Scientist: A loop histidine stands out at this site, with several antibody side chains gathered around it. It belongs to our target, a DUF1540 domain-containing protein from Eubacterium.

The target sequence is: MTNLECNVKNCYYNKSSKCCRDGINVEGQDATVIDATYCGDFKEKTEGTTAQACHCNAGPEDTLDVSCEAKNCVFNDNSKCHADKITISGNGAKHESQTECGSFECGCK

The starting antibody Fv is: VH: QVQLVQSGAEVKKPGASVKVSCKGSGYNFTDFPIHWVRQAPGQRLEWIGEITIIKNKAKYNQKFKGRVTLTVDISASTAYMELSSLRSEDTAVYYCARVGADYDNRHALLIWGQGTLVTVSS VL: DVVMTQSPLSLPVTPGEPASISCRSSQSLDDFNGNSRLNWYLQKPGQSPQLLIYGASNRASGVPDRFSGSGSGTDFTLKISRVEAEDVGVYYCMQTSTDPYTFGQGTKVEIK

Predicted structure:
């Protein structure tokens, strides 16, 4: 379980900088830098969908299950994130590729 | 109408470079990545790479390592693919493509350019 | 690289008859949400590829009901319930689960 701060305020699942999902997947299999990663569960919030987005009952303590495909990240162990806290960035995104895991650290070299 | 319009056919000699353009219209160009795919005559489609325009970050198929460069000119709403050190096996139609705009089709190449034939011959 | 294998590679069909194309991947294409990152394309003679099916089973906008996709994991099928003359071309499956994205060999569908 990992603490998540999500700064992507226009995500369907974002409520008060937290994620309403039980878990997320961070993508970017060959990433060596932060901006080569992204949240694969990003869904753009549209007008008329906010009420459904607010039915989230996830994250009683700001923690959730983070799967991670970024194999080069120092916090990745067996496709799971073991960081105590991560940040997801990319407010105003229209597509998941415009988000990023701001906590990514390359274990390269 | 969302469109991707590519530059015209090119004939090159081995060892030269080619730069293919892909102009997007009918949408906000920086909202979605542009992918590049090629097809040699009689062969399957082959993914070259993608560029996330707003990040100016490209990722590449390692098969093309060191020979391909993906760039963008945001003010012209145009993406470019440059392939260097051309060989005869690089003769192919080169496509640009954009992913779907909806959540459910965000991984699928929905909008395709018309293709650019690049012929490499001595 | 993930290997995509299509069967058959050539499929002569009689108009009005059903057709079925298989695509197998060398590893699972399912994401953590249970969705399969498998797309189907049709490339008609002299044209760019066009998206038929995304996410293994979802028809793209404007694609006729006679096209359907199914499967998960490593085994996927495209079905055409009643082949029409306009359906001729080469059909490709494509995976977007693992970089680099890869395509199957293609299945050439033609009227016999």
């Amino acid at each position: 379980m990992t603490n998540l701060e999500c700064n992507v305020k226009n995500c369907y699942y974002n409520k008060s900088s937290k994620c309403c999902r039980d878990g997320i997947n961070v993508e970017g299999q060959d990433a060596t830098v932060i901006d080569a990663t992204y949240c694969g569960d990003f869904k753009e919030k549209t007008e008329g969908t906010t009420a459904q987005a607010c039915h989230c009952n996830a994250g009683p303590e700001d923690t959730l299950d983070v799967s991670c495909e970024a194999k080069n990240c120092v916090f990745n162990d067996n496709s799971k994130c073991h960081a105590d806290k991560i940040t997801i960035s990319g407010n105003g995104a229209k597509h998941e590729s415009q988000t990023e895991c701001g906590s990514f650290e390359c274990g390269c070299k | 109408q969302v469109q991707l319009v590519q530059s015209g056919a090119e004939v090159k000699k081995p060892g030269a470079s080619v730069k293919v353009s892909c102009k997007g219209s009918g949408y906000n160009f920086t909202d979605f990545p542009i992918h590049w795919v090629r097809q040699a005559p009689g062969q399957r489609l082959e993914w070259i790479g993608e560029i996330t325009i707003i990040k100016n970050k490209a990722k590449y198929n390692q098969k093309f390592k060191g020979r391909v460069t993906l760039t963008v000119d945001i003010s012209a709403s145009t993406a470019y693919m440059e392939l260097s050190s051309l060989r005869s096996e690089d003769t192919a139609v080169y496509y640009c493509a954009r992913v779907g705009a909806d959540y459910d089709n965000r991984h699928a190449l929905l909008i395709w350019g018309q293709g650019t034939l690049v012929t490499v011959s001595s | 690289d993930v290997v995509m294998t299509q069967s058959p590679l050539s499929l002569p069909v009689t108009p009005g008859e059903p057709a079925s194309i298989s695509c197998r991947s060398s590893q699972s294409l399912d994401d953590f949400n249970g969705n399969s990152r498998l797309n189907w394309y049709l490339q008609k003679p002299g044209q760019s590829p066009q998206l038929l099916i995304y996410g293994a089973s979802n028809r793209a906008s404007g694609v006729p009901d006679r096209f359907s996709g199914s499967g998960s994991g490593t085994d996927f099928t495209l079905k055409i319930s009643r082949v029409e003359a306009e359906d001729v071309g080469v059909y490709y499956c494509m995976q977007t689960s693992t970089d680099p994205y890869t395509f199957g060999q293609g299945t050439k569908v033609e009227i016999k």

Colleague: Every structure and binding effect we discuss is computed, with none measured in a laboratory. Antibody residues carry a VH or VL label and are numbered sequentially along each chain. Each round is compared with the reference, the best design so far.

Scientist: In which direction does swapping VH valine 99 to asparagine push predicted binding?

Colleague: Downward. VH Val99, in CDR-H3, rests against that histidine, target His95. The variant has no reliable modelled pose, so I can only infer that a polar amide suits the ring less well than a small hydrophobic group does.

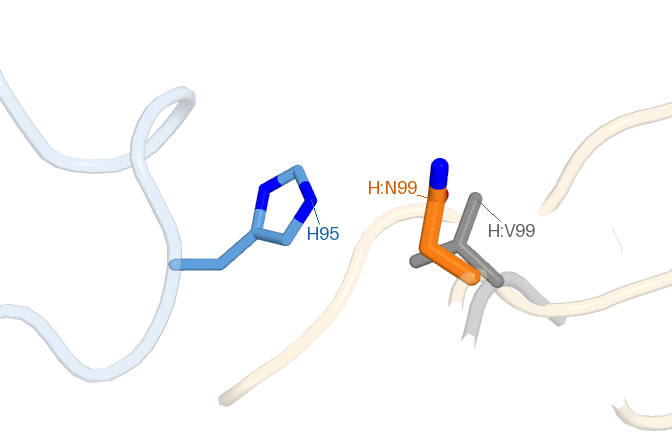
VH valine 99 to asparagine beside target His95, with the old side chain gray, the new one orange and target residues blue. Each close-up shows one of several predicted models, with close polar atoms joined by dashes; only those that persist from model to model count as bonds in the text.

Scientist: Is complex formation favoured or disfavoured by VL threonine 98 to glycine?

Colleague: Disfavoured, in the prediction. VL Thr98, in CDR-L3, only grazes target Gln29, and the variant cannot be placed with confidence. So faint a contact hardly explains the loss, though glycine may loosen the loop.

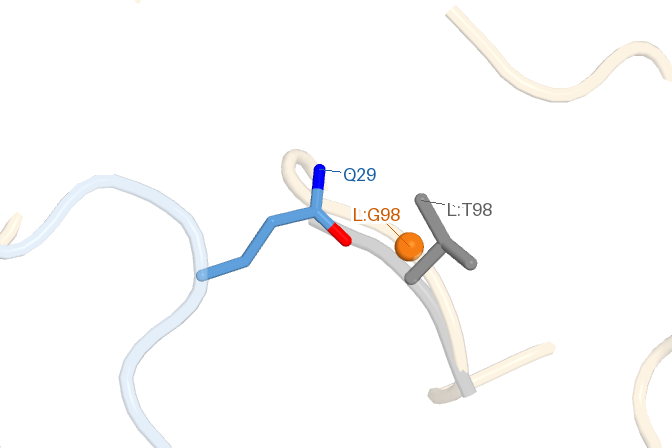
VL threonine 98 to glycine, near target Gln29.

Scientist: Would you class VH tyrosine 103 to methionine as affinity-enhancing, affinity-reducing or neutral?

Colleague: Affinity-reducing, as modelled. VH Tyr103, in CDR-H3, lies against target Phe42 and Lys43. How the variant sits is uncertain, but a flexible methionine may be a poor substitute for a flat ring beside these side chains.

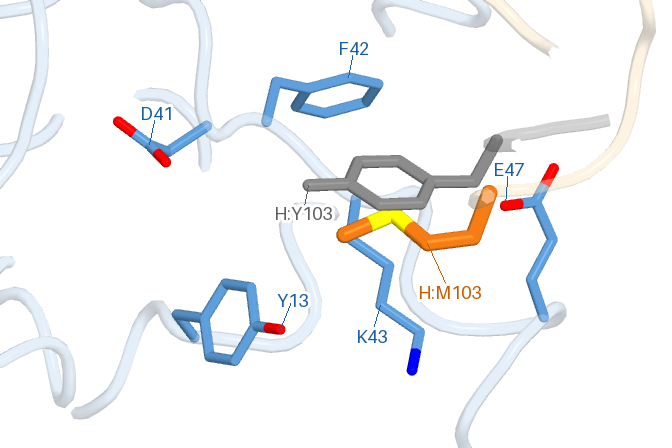
VH tyrosine 103 to methionine, with target residues including Asp41, Phe42 and Lys43.

Scientist: Is predicted binding increased, decreased or unchanged by VH arginine 106 to serine?

Colleague: Decreased. In CDR-H3, VH Arg106 packs against target Glu96 and forms a salt bridge with it. It also hydrogen-bonds to the backbone of target Gly40, while its own backbone bonds to target His95. No dependable pose emerges with serine, which is probably too short to fill that space.

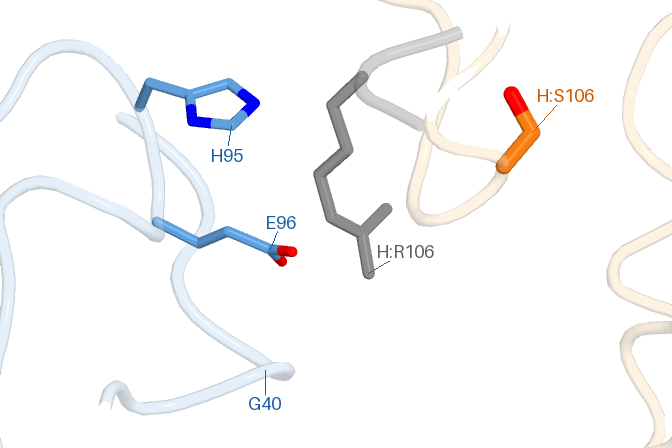
VH arginine 106 to serine, laid onto the earlier design's pose, with target Gly40, His95 and Glu96.

Scientist: Is the variant with VL threonine 98 to asparagine predicted to be the better binder?

Colleague: No, predicted comparable. The glancing contact with target Gln29 becomes a hydrogen bond. That bond may merely repay the cost of taking both polar groups away from water.

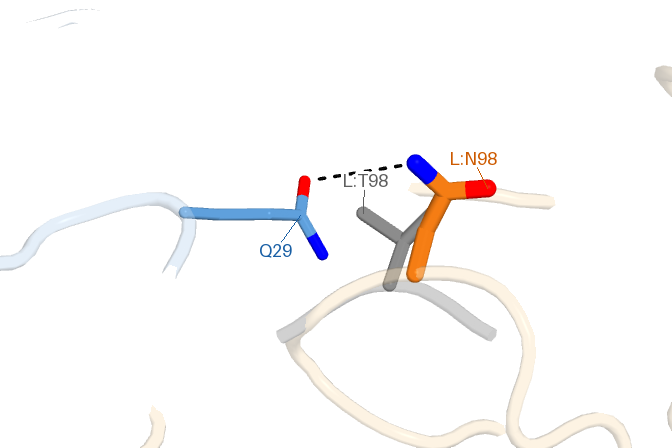
VL threonine 98 to asparagine, beside target Gln29.

Scientist: Which way does VL threonine 98 to serine push computed binding?

Colleague: Nowhere; it stays put. Serine keeps the hydroxyl, drops the methyl and also hydrogen-bonds to target Gln29. Since only glycine fares worse here, having a small side chain seems to matter more than making that bond. The starting design remains the reference.

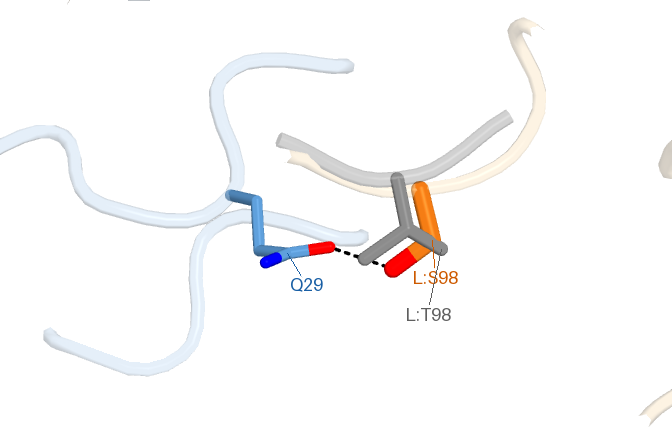
VL threonine 98 to serine, beside target Gln29.

Scientist: Does VH lysine 57 to tyrosine favour or disfavour the complex?

Colleague: It favours it by a large predicted margin, and this becomes the reference. VH Lys57, in CDR-H2, forms a salt bridge with target Asp35. Tyrosine gives that up and lies across target Val33, Asp35 and Ala36. Covering this partly hydrophobic patch with a ring is plausibly worth more than a charge pair competing with water.

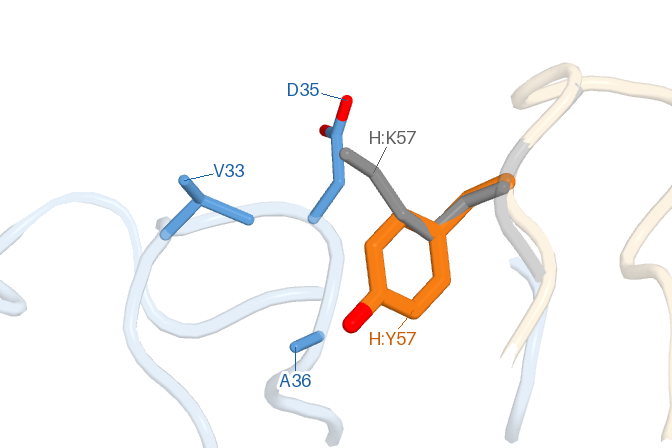
VH lysine 57 to tyrosine, with target Val33, Asp35 and Ala36.

Scientist: How would you classify VL serine 97 to arginine for expected affinity?

Colleague: Affinity-enhancing, so it joins VH Tyr57 in the reference. VL Ser97, in CDR-L3, just brushes target Gln29. Arginine bonds to that residue through its backbone and reaches target Glu69 for a salt bridge, while VL Phe32 also gains contact with that glutamate. The long, positive side chain appears to recruit an acid beyond serine's reach.

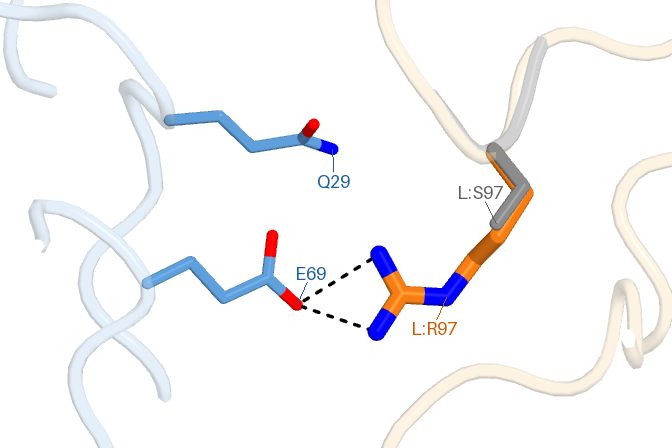
VL serine 97 to arginine, with target Gln29 and Glu69.

Scientist: Does VL aspartate 30 to valine leave modelled binding increased, decreased or unchanged?

Colleague: Unchanged, and the reference stands. Neither residue at this CDR-L1 position keeps a lasting contact with the target, which probably explains why removing the charge matters so little.

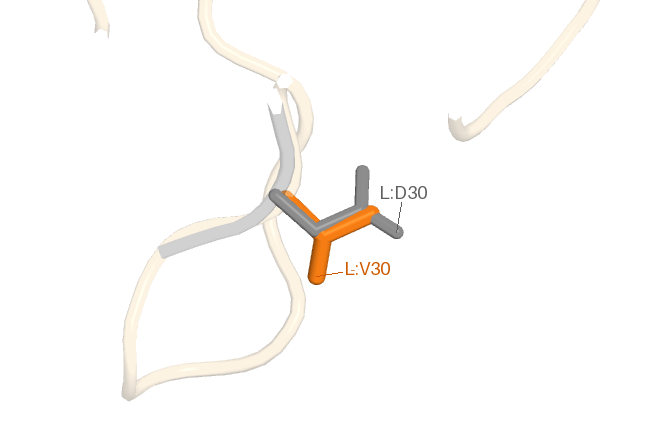
VL aspartate 30 to valine, with no target residue close enough to draw.

Scientist: Is VH arginine 106 to tyrosine predicted to give the better binder?

Colleague: No, a comparable one, so arginine stays. Tyrosine loses the salt bridge to target Glu96 and the bond to target Gly40. It keeps the backbone bond to target His95 and nestles against target Phe42, His95 and Glu96. Broader packing apparently offsets the lost polar contacts.

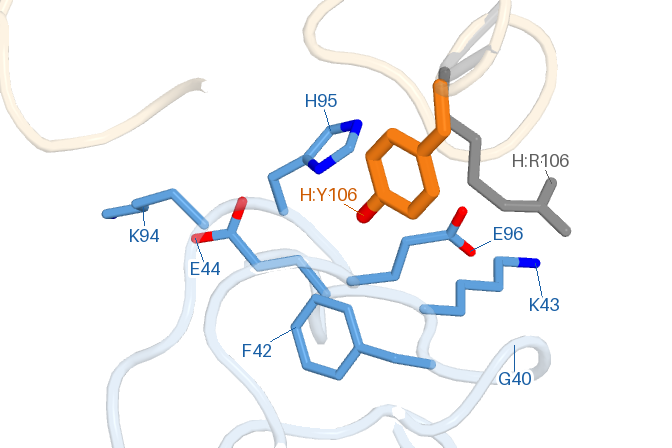
VH arginine 106 to tyrosine, with target residues including Gly40, Phe42, His95 and Glu96.

Scientist: Where does VH arginine 106 to glycine push predicted binding?

Colleague: Downward. Of arginine's contacts, only the backbone bond to target His95 survives. Together with serine and tyrosine, this suggests that the position needs a substantial side chain against the target.

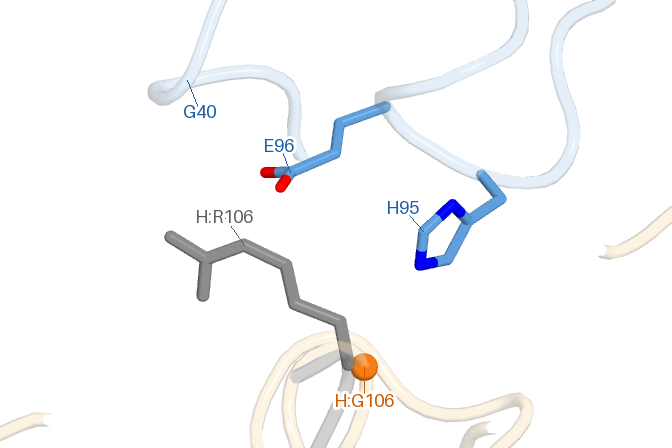
VH arginine 106 to glycine, with target Gly40, His95 and Glu96.

Scientist: Is complex formation favoured or disfavoured by VH asparagine 105 to serine?

Colleague: Neither; it is predicted to be unaffected, and the swap is not kept. Although this position lies in CDR-H3, neither side chain engages the target consistently.

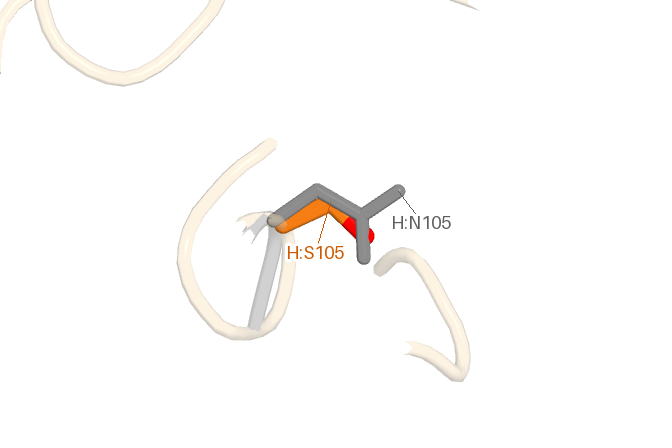
VH asparagine 105 to serine, with no target residue near enough to show.

Scientist: Is VH histidine 107 to arginine affinity-enhancing, affinity-reducing or neutral?

Colleague: Affinity-enhancing, by prediction, and it enters the reference. VH His107, in CDR-H3, hydrogen-bonds to target Glu96. Arginine forms salt bridges with target Glu27 and Glu96 and bonds to the backbone of target Gly40. Elsewhere, VH Asp31 gains a backbone bond to target Gln98. A long side chain with a dependable positive charge seems well matched to these neighbouring acids.

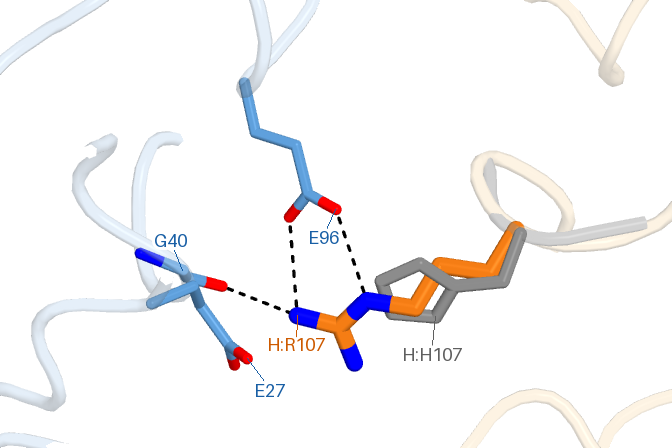
VH histidine 107 to arginine, with target Glu27, Gly40 and Glu96.

Scientist: How would you classify the effect of VH arginine 107 to phenylalanine on computed binding?

Colleague: Greatly decreased, so arginine stays. Phenylalanine finds no stable contact. The links to target Glu27, Glu96 and Gly40 vanish, as does the backbone bond from VH Asp31 to target Gln98. A nonpolar ring presumably offers little to a site lined with oxygens.

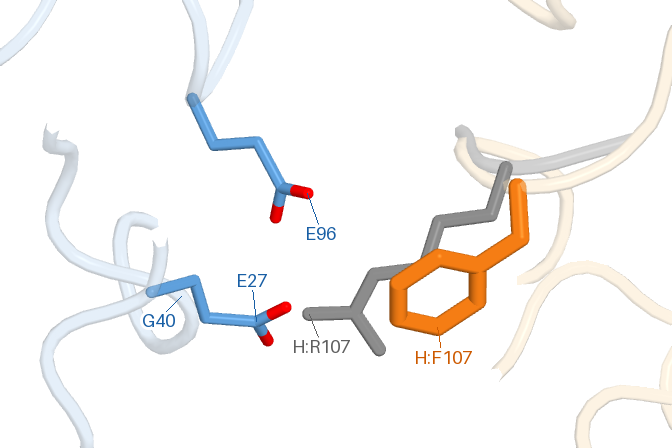
VH arginine 107 to phenylalanine, with target Glu27, Gly40 and Glu96.

Scientist: Is the variant with VH arginine 106 to lysine predicted to bind better?

Colleague: No, predicted worse. Lysine preserves the contacts with target Gly40, His95 and Glu96, but its neighbours suffer. VH Arg107 loses its bond to the target Gly40 backbone, and VL Arg37 loses its salt bridge with target Glu27. I infer that side-chain shape supports the surrounding network in a way that charge alone cannot.

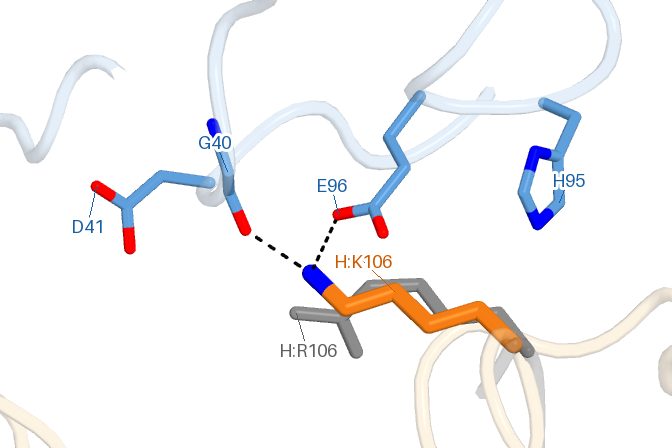
VH arginine 106 to lysine, with target Gly40, Asp41, His95 and Glu96.

Scientist: Which design comes out best overall?

Colleague: The one combining VH lysine 57 to tyrosine, VL serine 97 to arginine and VH histidine 107 to arginine. It is predicted to bind far better than the start, and its interface is modelled with confidence.

Its sequence is: VH: QVQLVQSGAEVKKPGASVKVSCKGSGYNFTDFPIHWVRQAPGQRLEWIGEITIIKNYAKYNQKFKGRVTLTVDISASTAYMELSSLRSEDTAVYYCARVGADYDNRRALLIWGQGTLVTVSS VL: DVVMTQSPLSLPVTPGEPASISCRSSQSLDDFNGNSRLNWYLQKPGQSPQLLIYGASNRASGVPDRFSGSGSGTDFTLKISRVEAEDVGVYYCMQTRTDPYTFGQGTKVEIK

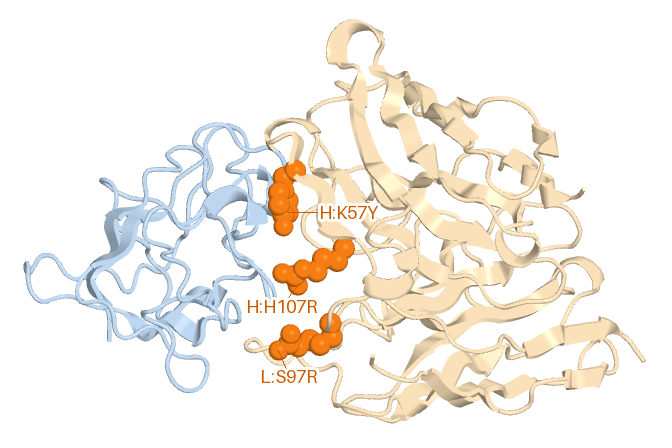
The whole final complex, with the target pale blue, the binder pale orange and the side chains that differ from the start as orange spheres.

Scientist: What does this target want from a binder, then?

Colleague: The predictions favour arginines that reach its glutamates, at VH 107 for target Glu27 and Glu96 and at VL 97 for target Glu69. They favour tyrosine at VH 57, across target Val33, Asp35 and Ala36, and at VH 103, against target Phe42 and Lys43. Around target His95, they prefer hydrophobic valine at VH 99 and either arginine or tyrosine at VH 106. VH Lys55 also bonds extensively to the target backbone, though no round tests it.

They argue against asparagine at VH 99, methionine at VH 103, a tiny residue or lysine at VH 106, glycine at VL 98 and especially phenylalanine at VH 107. Little predicted binding is gained by trading small polar residues at VL 98, or by the swaps at VL 30 and VH 105, which make no lasting contact with the target.